# Mutating a helical minibinder against a Rieske protein

The target was a Rieske [2Fe-2S] domain-containing protein from Thermoflavifilum: MNRRHFLRETCSLCVTAMIAGWLAESCAGSGRVIQAGVNGQEVEIKASELEDNRFQVIDAAGLRYRIAVRREAEGQYVALLLMCTHARNPVTLTGNGFYCPLHGSRFDDQGNVVQGPAQQPLVHLPVNMDPQGLLHIHLQPWMKES

The starting design was a 65-residue minibinder: NRKIREIIRLRRIIDRISRIIDRLIQYEMQNGVDDPRLVRLIQRLMRRIDRLQRRIERLVAELAQ

The binder laid two helices across a site made largely of loops. Its first helix met the target's T85 to R88 segment, its second reached target R64, L102 and H103, and both packed around target W142. Every structure and every verdict on binding here came from computation, with no experimental measurement behind it.

In each round, a script mutated the baseline, the best design up to that point.

## Round 1: V39H and Q53K

The mutations V39H and Q53K gave a design far inferior to the baseline by the score. On the second helix, V39 had packed against target P141 and W142, while Q53 had touched target L102 and hydrogen-bonded to H103. The variant had no reliable docked position, and neither mutation could be blamed separately.

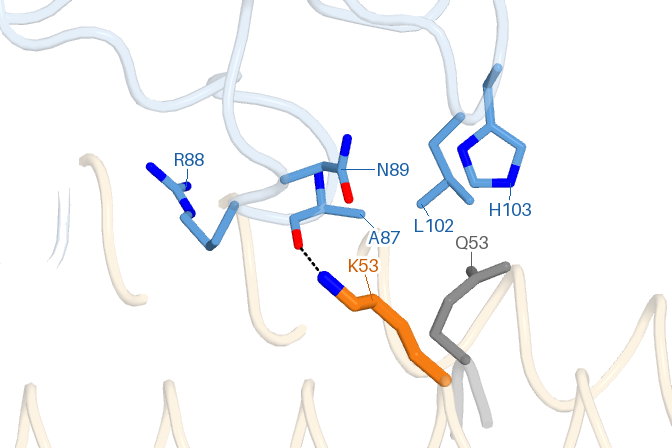
Q53K beside target A87, L102 and H103, with the old side chain gray, the new one orange and target residues blue. Dashes in these pictures mark polar contacts in a single prediction; the text counts only contacts that most of the models share.

## Round 2: D15S, Y27L, V39H and Q53H

Combining D15S, Y27L, V39H and Q53H produced a greatly inferior score. Besides altering the same two second-helix contacts, it replaced D15, which had hydrogen-bonded to target H86, with a shorter serine. Binder Y27 had made no lasting contact. No convincing complex emerged to show which change mattered.

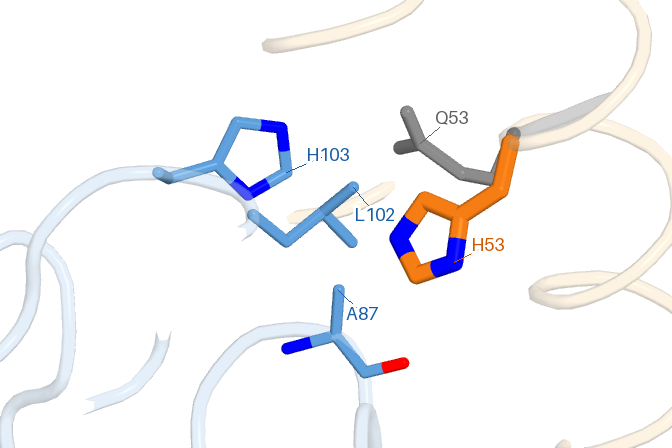
Q53H overlaid on the baseline pose, near target A87, L102 and H103.

## Round 3: I25M

I25M alone was far inferior by the score. The first-helix isoleucine had packed against target W142, and with methionine the binder could not be placed confidently. Both side chains are hydrophobic, so the result suggested that shape mattered, perhaps favoring a compact, branched residue beside the indole ring.

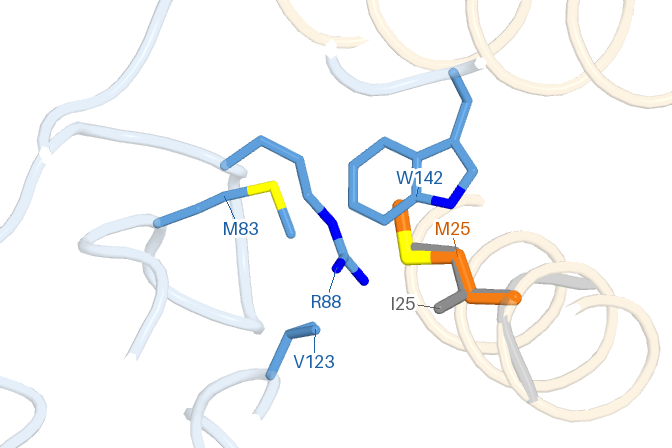
I25M overlaid on the baseline pose, near target M83 and W142.

## Round 4: S18E

With S18E, the score was markedly inferior. From the first helix, S18 had hydrogen-bonded to the backbone of target T85 and H86, and to R88 through both its side chain and its backbone. Glutamate left the binding position uncertain, probably because a longer, charged group could not replace a small hydroxyl so close to the loop.

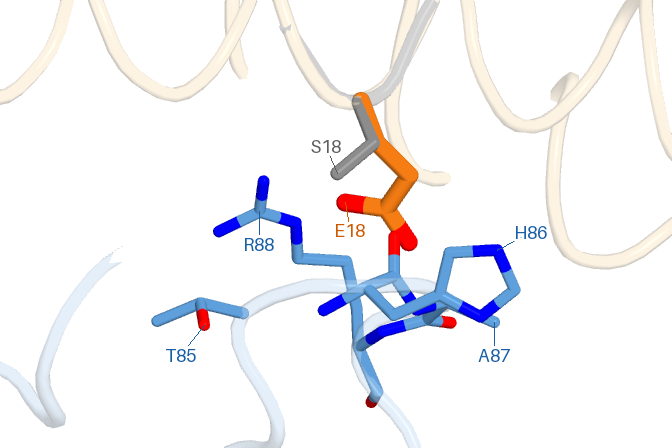
S18E overlaid on the baseline pose, against target T85 to R88.

## Round 5: I21V, I25V, Q43P and I49F

The set I21V, I25V, Q43P and I49F proved far inferior. Binder I21, I25 and I49 had packed on target R88, W142 and A87, respectively, and Q43 had hydrogen-bonded to target W142, K144 and S146. No dependable pose remained. The valines may have left gaps, phenylalanine may have crowded the loop, or proline may have distorted the second helix.

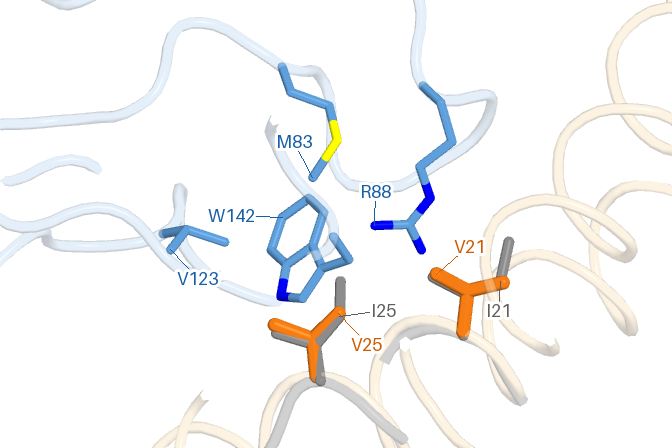
I25V and I21V overlaid on the baseline pose, near target R88 and W142.

## Round 6: D15N, R19E, I25D and V39I

D15N, R19E, I25D and V39I together scored as greatly inferior, with no trustworthy pose. Binder R19 had only grazed target Q119, but D15 had bonded to target H86, and I25 and V39 had flanked target W142. Burying aspartate against that ring was a plausible cost, though it was not tested alone.

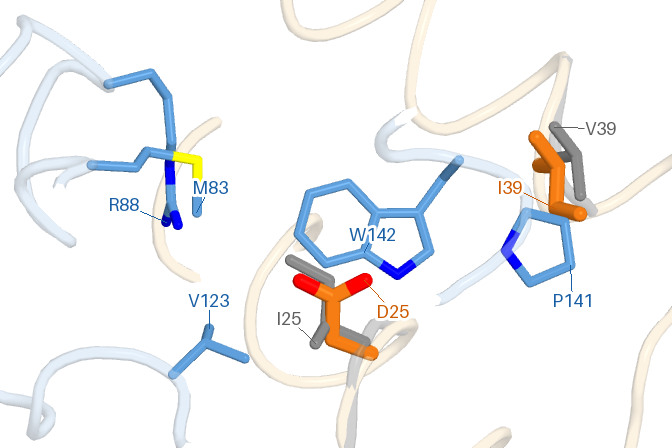
I25D and V39I overlaid on the baseline pose, near target P141 and W142.

## Round 7: V39H and Q43K

Pairing V39H with Q43K was inferior by the score. Histidine preserved the packing on target P141 and W142. Lysine packed on target W142 and kept the hydrogen bond to the K144 backbone, but lost glutamine's bonds to the W142 backbone and S146. Those losses may have contributed, although the two mutations were not separated.

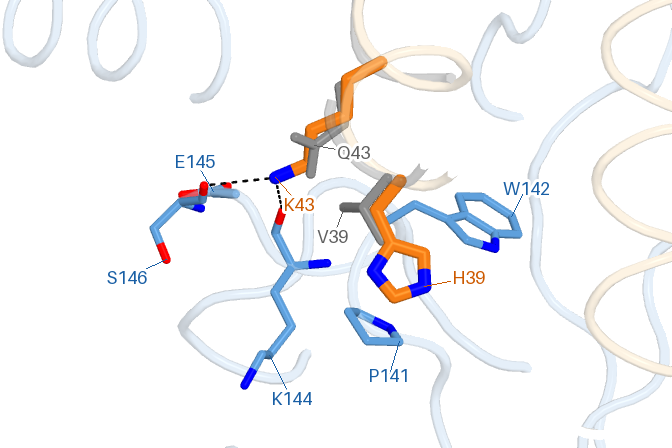
Q43K and V39H beside target P141, W142, K144 and S146.

## Round 8: D22E and D50E

The double mutation D22E and D50E was far inferior. Binder D22 had formed a salt bridge with target R88 and touched Q120, while binder D50 had paired with target R64. Both charges were conserved, yet no credible complex was predicted. One extra methylene may have misplaced either carboxylate.

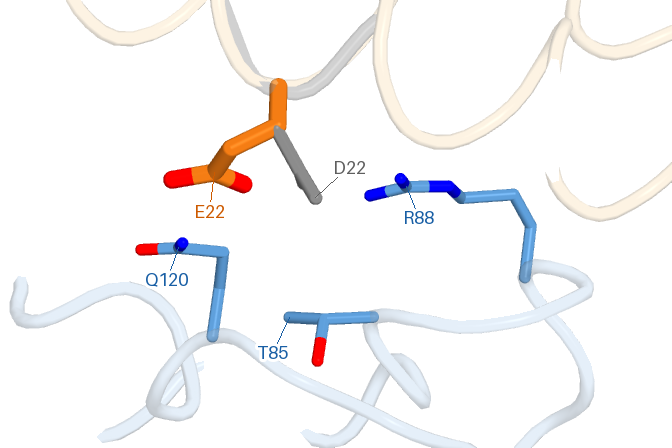
D22E overlaid on the baseline pose, near target T85, R88 and Q120.

## Round 9: Q53E

Q53E was superior by the score and became the baseline. Glutamate retained the packing on target L102 and the hydrogen bond to H103, and also touched A87. Elsewhere, binder M29 lost contact with target V123. In this arrangement, a carboxylate may have accepted the histidine's hydrogen bond better than the similarly sized amide.

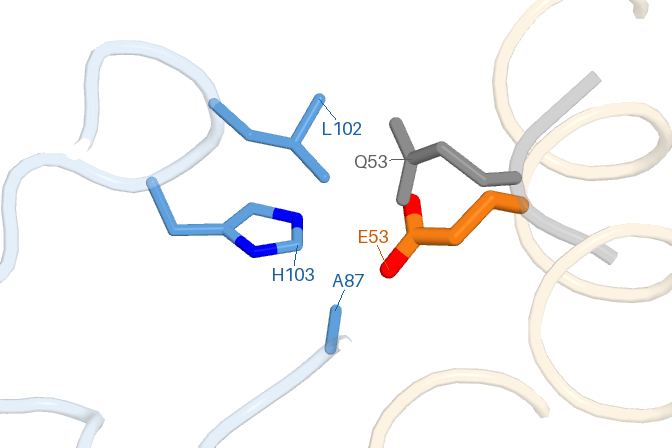
Q53E beside target A87, L102 and H103.

## Round 10: S18D and M29E

Introducing S18D and M29E gave a much inferior score and no well-defined complex. These first-helix mutations replaced the serine bonded to the target's T85 to R88 loop and the methionine resting on target Q140. The result echoed round 4, suggesting that position 18 tolerated acids poorly, though M29E could also have contributed.

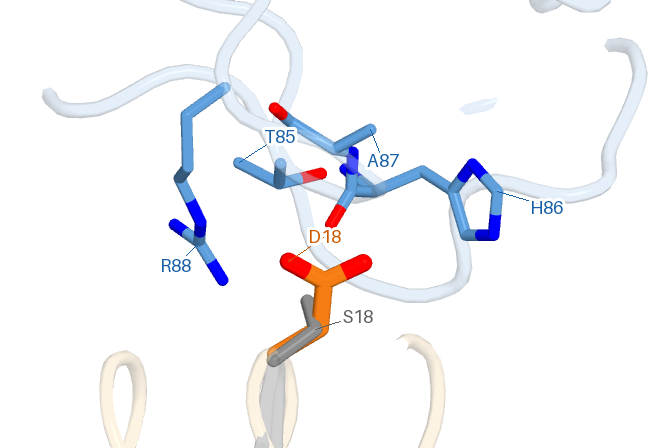
S18D overlaid on the baseline pose, against target T85 to R88.

## Round 11: D22R and E53Q

D22R with E53Q was far inferior by the score, and its docking was unreliable. E53Q merely restored the starting glutamine beside target H103, which had supported a pose before. That implicated D22R, which presumably exchanged the salt bridge to target R88 for repulsion between arginines.

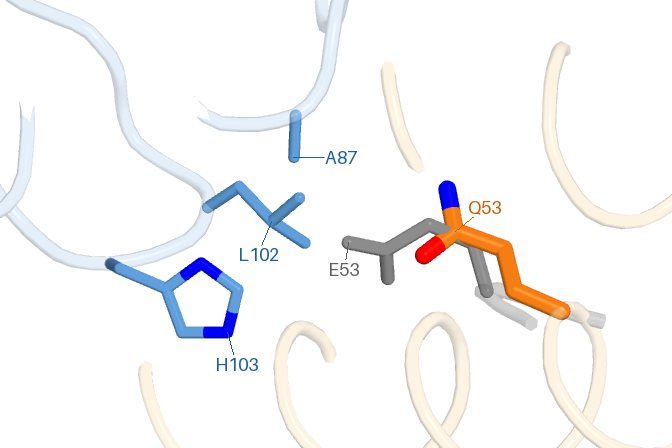
E53Q beside target A87, L102 and H103.

## Round 12: R11E, Y27L, V39Y and V60E

The mutations R11E, Y27L, V39Y and V60E yielded a strongly inferior design that could not be docked with confidence. Binder R11 had only brushed target H103, and Y27 and V60 had no persistent contacts. Tyrosine may have been awkward in valine's place against target P141 and W142, but the contacts did not establish a cause.

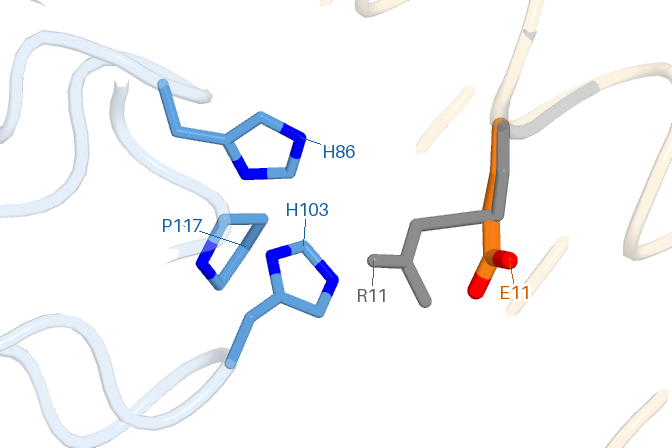
R11E overlaid on the baseline pose, near target H86, H103 and P117.

## Round 13: R11N, I21Y, Q43H and E53T

By the score, R11N, I21Y, Q43H and E53T were jointly far inferior. Beyond the peripheral R11, they altered the packing on target R88, the bonds to the target's W142 and K144 backbone, and the bond to target H103. Threonine may have lacked reach and tyrosine room, but no reliable pose was available to check.

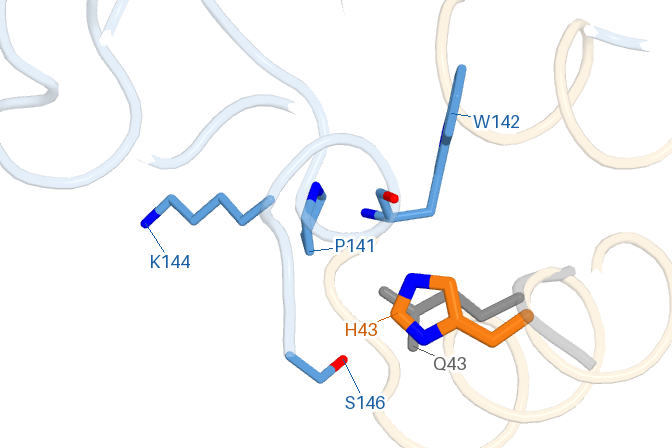
Q43H overlaid on the baseline pose, near target W142, K144 and S146.

## Round 14: D22N and E53R

D22N combined with E53R came out greatly inferior. The first mutation removed the charge paired with target R88, and the second put a bulky cation where glutamate had bonded to target H103. The placement of the binder became doubtful, and either change might have been responsible.

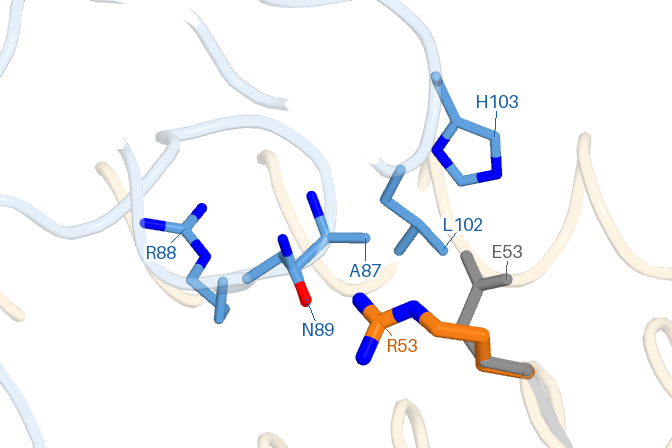
E53R overlaid on the baseline pose, near target A87, L102 and H103.

## Round 15: R11Y, I25L, D34G and E53Y

A variant carrying R11Y, I25L, D34G and E53Y was far inferior by the score. Both tyrosines packed on target L102, and Y53 bonded to the target's A87 backbone instead of H103. L25 still met target W142, and G34, in the binder's loop, stayed clear.

Binder M46 gained target R64, but S18 lost its bond to target T85, D22 left target Q120 and M29 left target Q140. The first helix had apparently become less well seated.

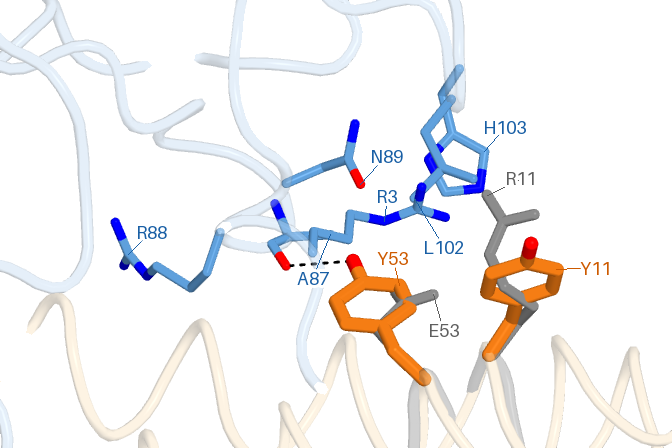
E53Y and R11Y near target A87, L102 and H103, with the old binder laid onto the new pose.

## Round 16: D22N and Q43K

Together, D22N and Q43K were far superior by the score, and both entered the baseline. Asparagine replaced the salt bridge to target R88 with a hydrogen bond, kept Q120 and added a bond to the T85 backbone. Unlike a carboxylate, an amide can donate to a backbone carbonyl, which may have suited this loop.

K43 kept the packing on target W142 and the bond to the K144 backbone, but not the bond to W142. Binder S18 gained packing on target H86, M29 regained target V123, and E53 left target A87. Each mutation had appeared in an inferior pair, so neither earned sole credit.

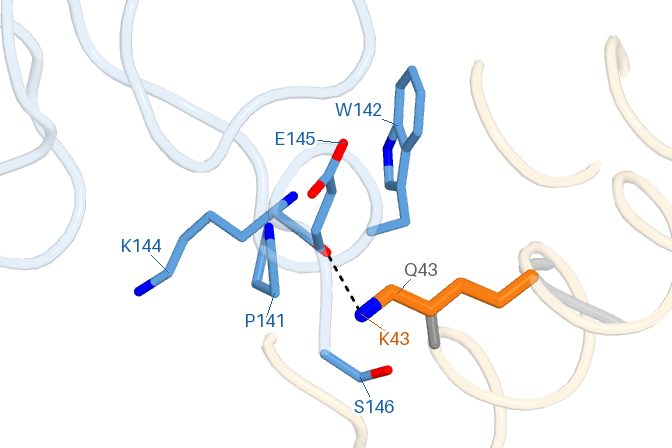
Q43K beside target P141, W142 and K144.

## Round 17: R11E, E28V, V39H and E53K

R11E, E28V, V39H and E53K gave a superior score, and all four were carried forward. Where R11 had only packed on target H103, E11 hydrogen-bonded to H103 and target W22 and also packed on target M18. K53 left target L102 and H103 to lie against W22 and bond to N89 and the A87 backbone. H39 added target Q140, while V28 remained marginal.

Binder I8, I14 and K43 gained contacts with target V15, A87 and the P141 backbone, respectively. Recruiting the target helix around W22 plausibly helped. E11 may also have freed position 53 by taking over the H103 bond, which could explain why lysine fared differently in round 1.

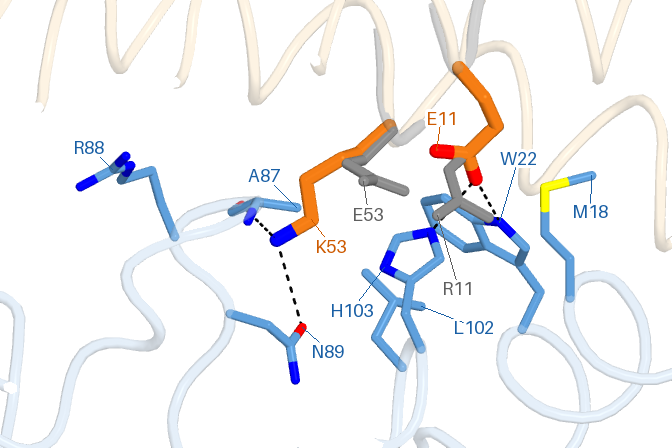
E53K and R11E near target M18, W22, N89 and H103, with the old binder laid onto the new pose.

## Round 18: H39F

H39F was about level with the baseline by the score and was not adopted. Phenylalanine packed on target Q140, P141 and W142, as histidine had. Binder V28 gained a backbone hydrogen bond to target Q140, while K43 lost its bond to target P141. Ring packing seemed to matter more here than histidine's polarity.

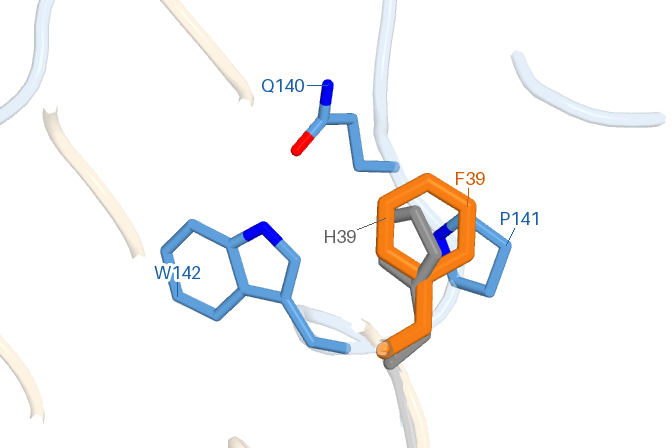
H39F beside target Q140, P141 and W142.

## Round 19: I25M, H39N, K53A and E57Q

The combination I25M, H39N, K53A and E57Q scored as far inferior. M25 added target M83 to its W142 contact, N39 traded target Q140 for a bond to the W142 backbone, and K43 gained a bond to the target's S146 backbone. Q57 stayed on target W22 and removed a like-charge pairing with target E25.

A53 still touched target W22 but lost both of lysine's hydrogen bonds. That loss, or the methionine disfavored in round 3, may have outweighed the gains.

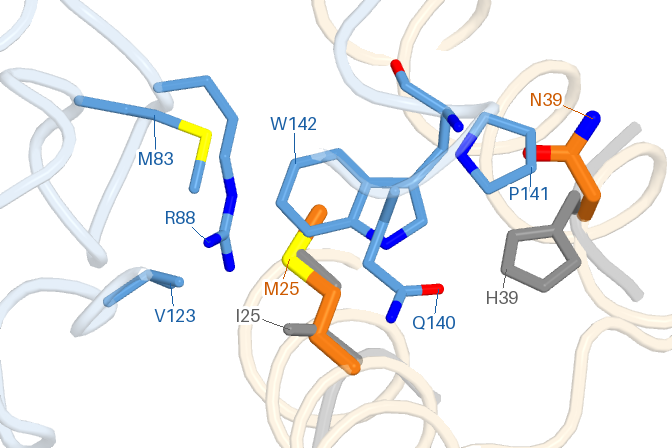
H39N and I25M near target M83, Q140, P141 and W142.

## What the target favored

The best design came from round 17: NRKIREIIRLERIIDRISRIINRLIQYVMQNGVDDPRLHRLIKRLMRRIDRLKRRIERLVAELAQ

It carried R11E, D22N, E28V, V39H, Q43K and Q53K relative to the start. It was far superior by the score, and its interface was predicted with confidence.

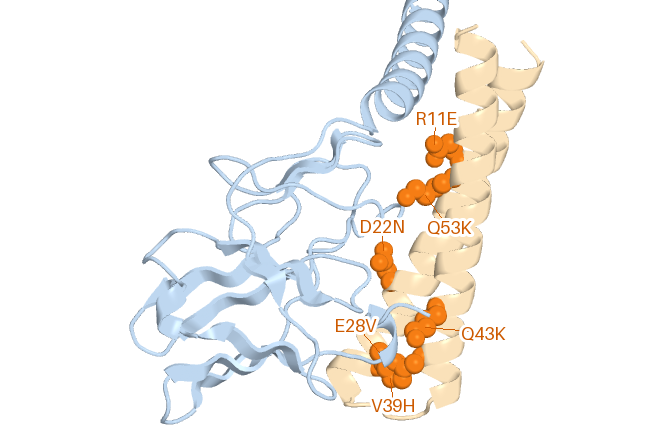
The final complex, with the target pale blue, the binder pale orange and side chains that differ from the start as orange spheres.

Along the target's T85 to R88 loop, the predictions favored short polar binder residues: D15, a small hydroxyl at 18 and an amide at 22, with I14, I21 and I49 packing alongside. Around target W142, they favored hydrophobic packing from binder I25, I42 and M46, a histidine or phenylalanine ring at 39, and K43 reaching the target backbone. Binder D50 retained its salt bridge to target R64, although its value was never isolated.

Near target H103 and W22, the preferred arrangement combined a hydrogen-bonding glutamate at binder position 11 with a long lysine at 53, while binder I56, E57 and V60 also packed on W22.

The predictions argued most clearly against an acid at binder position 18, arginine at 22 and methionine at 25. Every other replacement of I25, and the joint lengthening of D22 and D50, also fared poorly, though only in combinations. Choices at 11, 22, 39, 43 and 53 appeared in both inferior and superior designs, so they were best judged together with their accompanying mutations.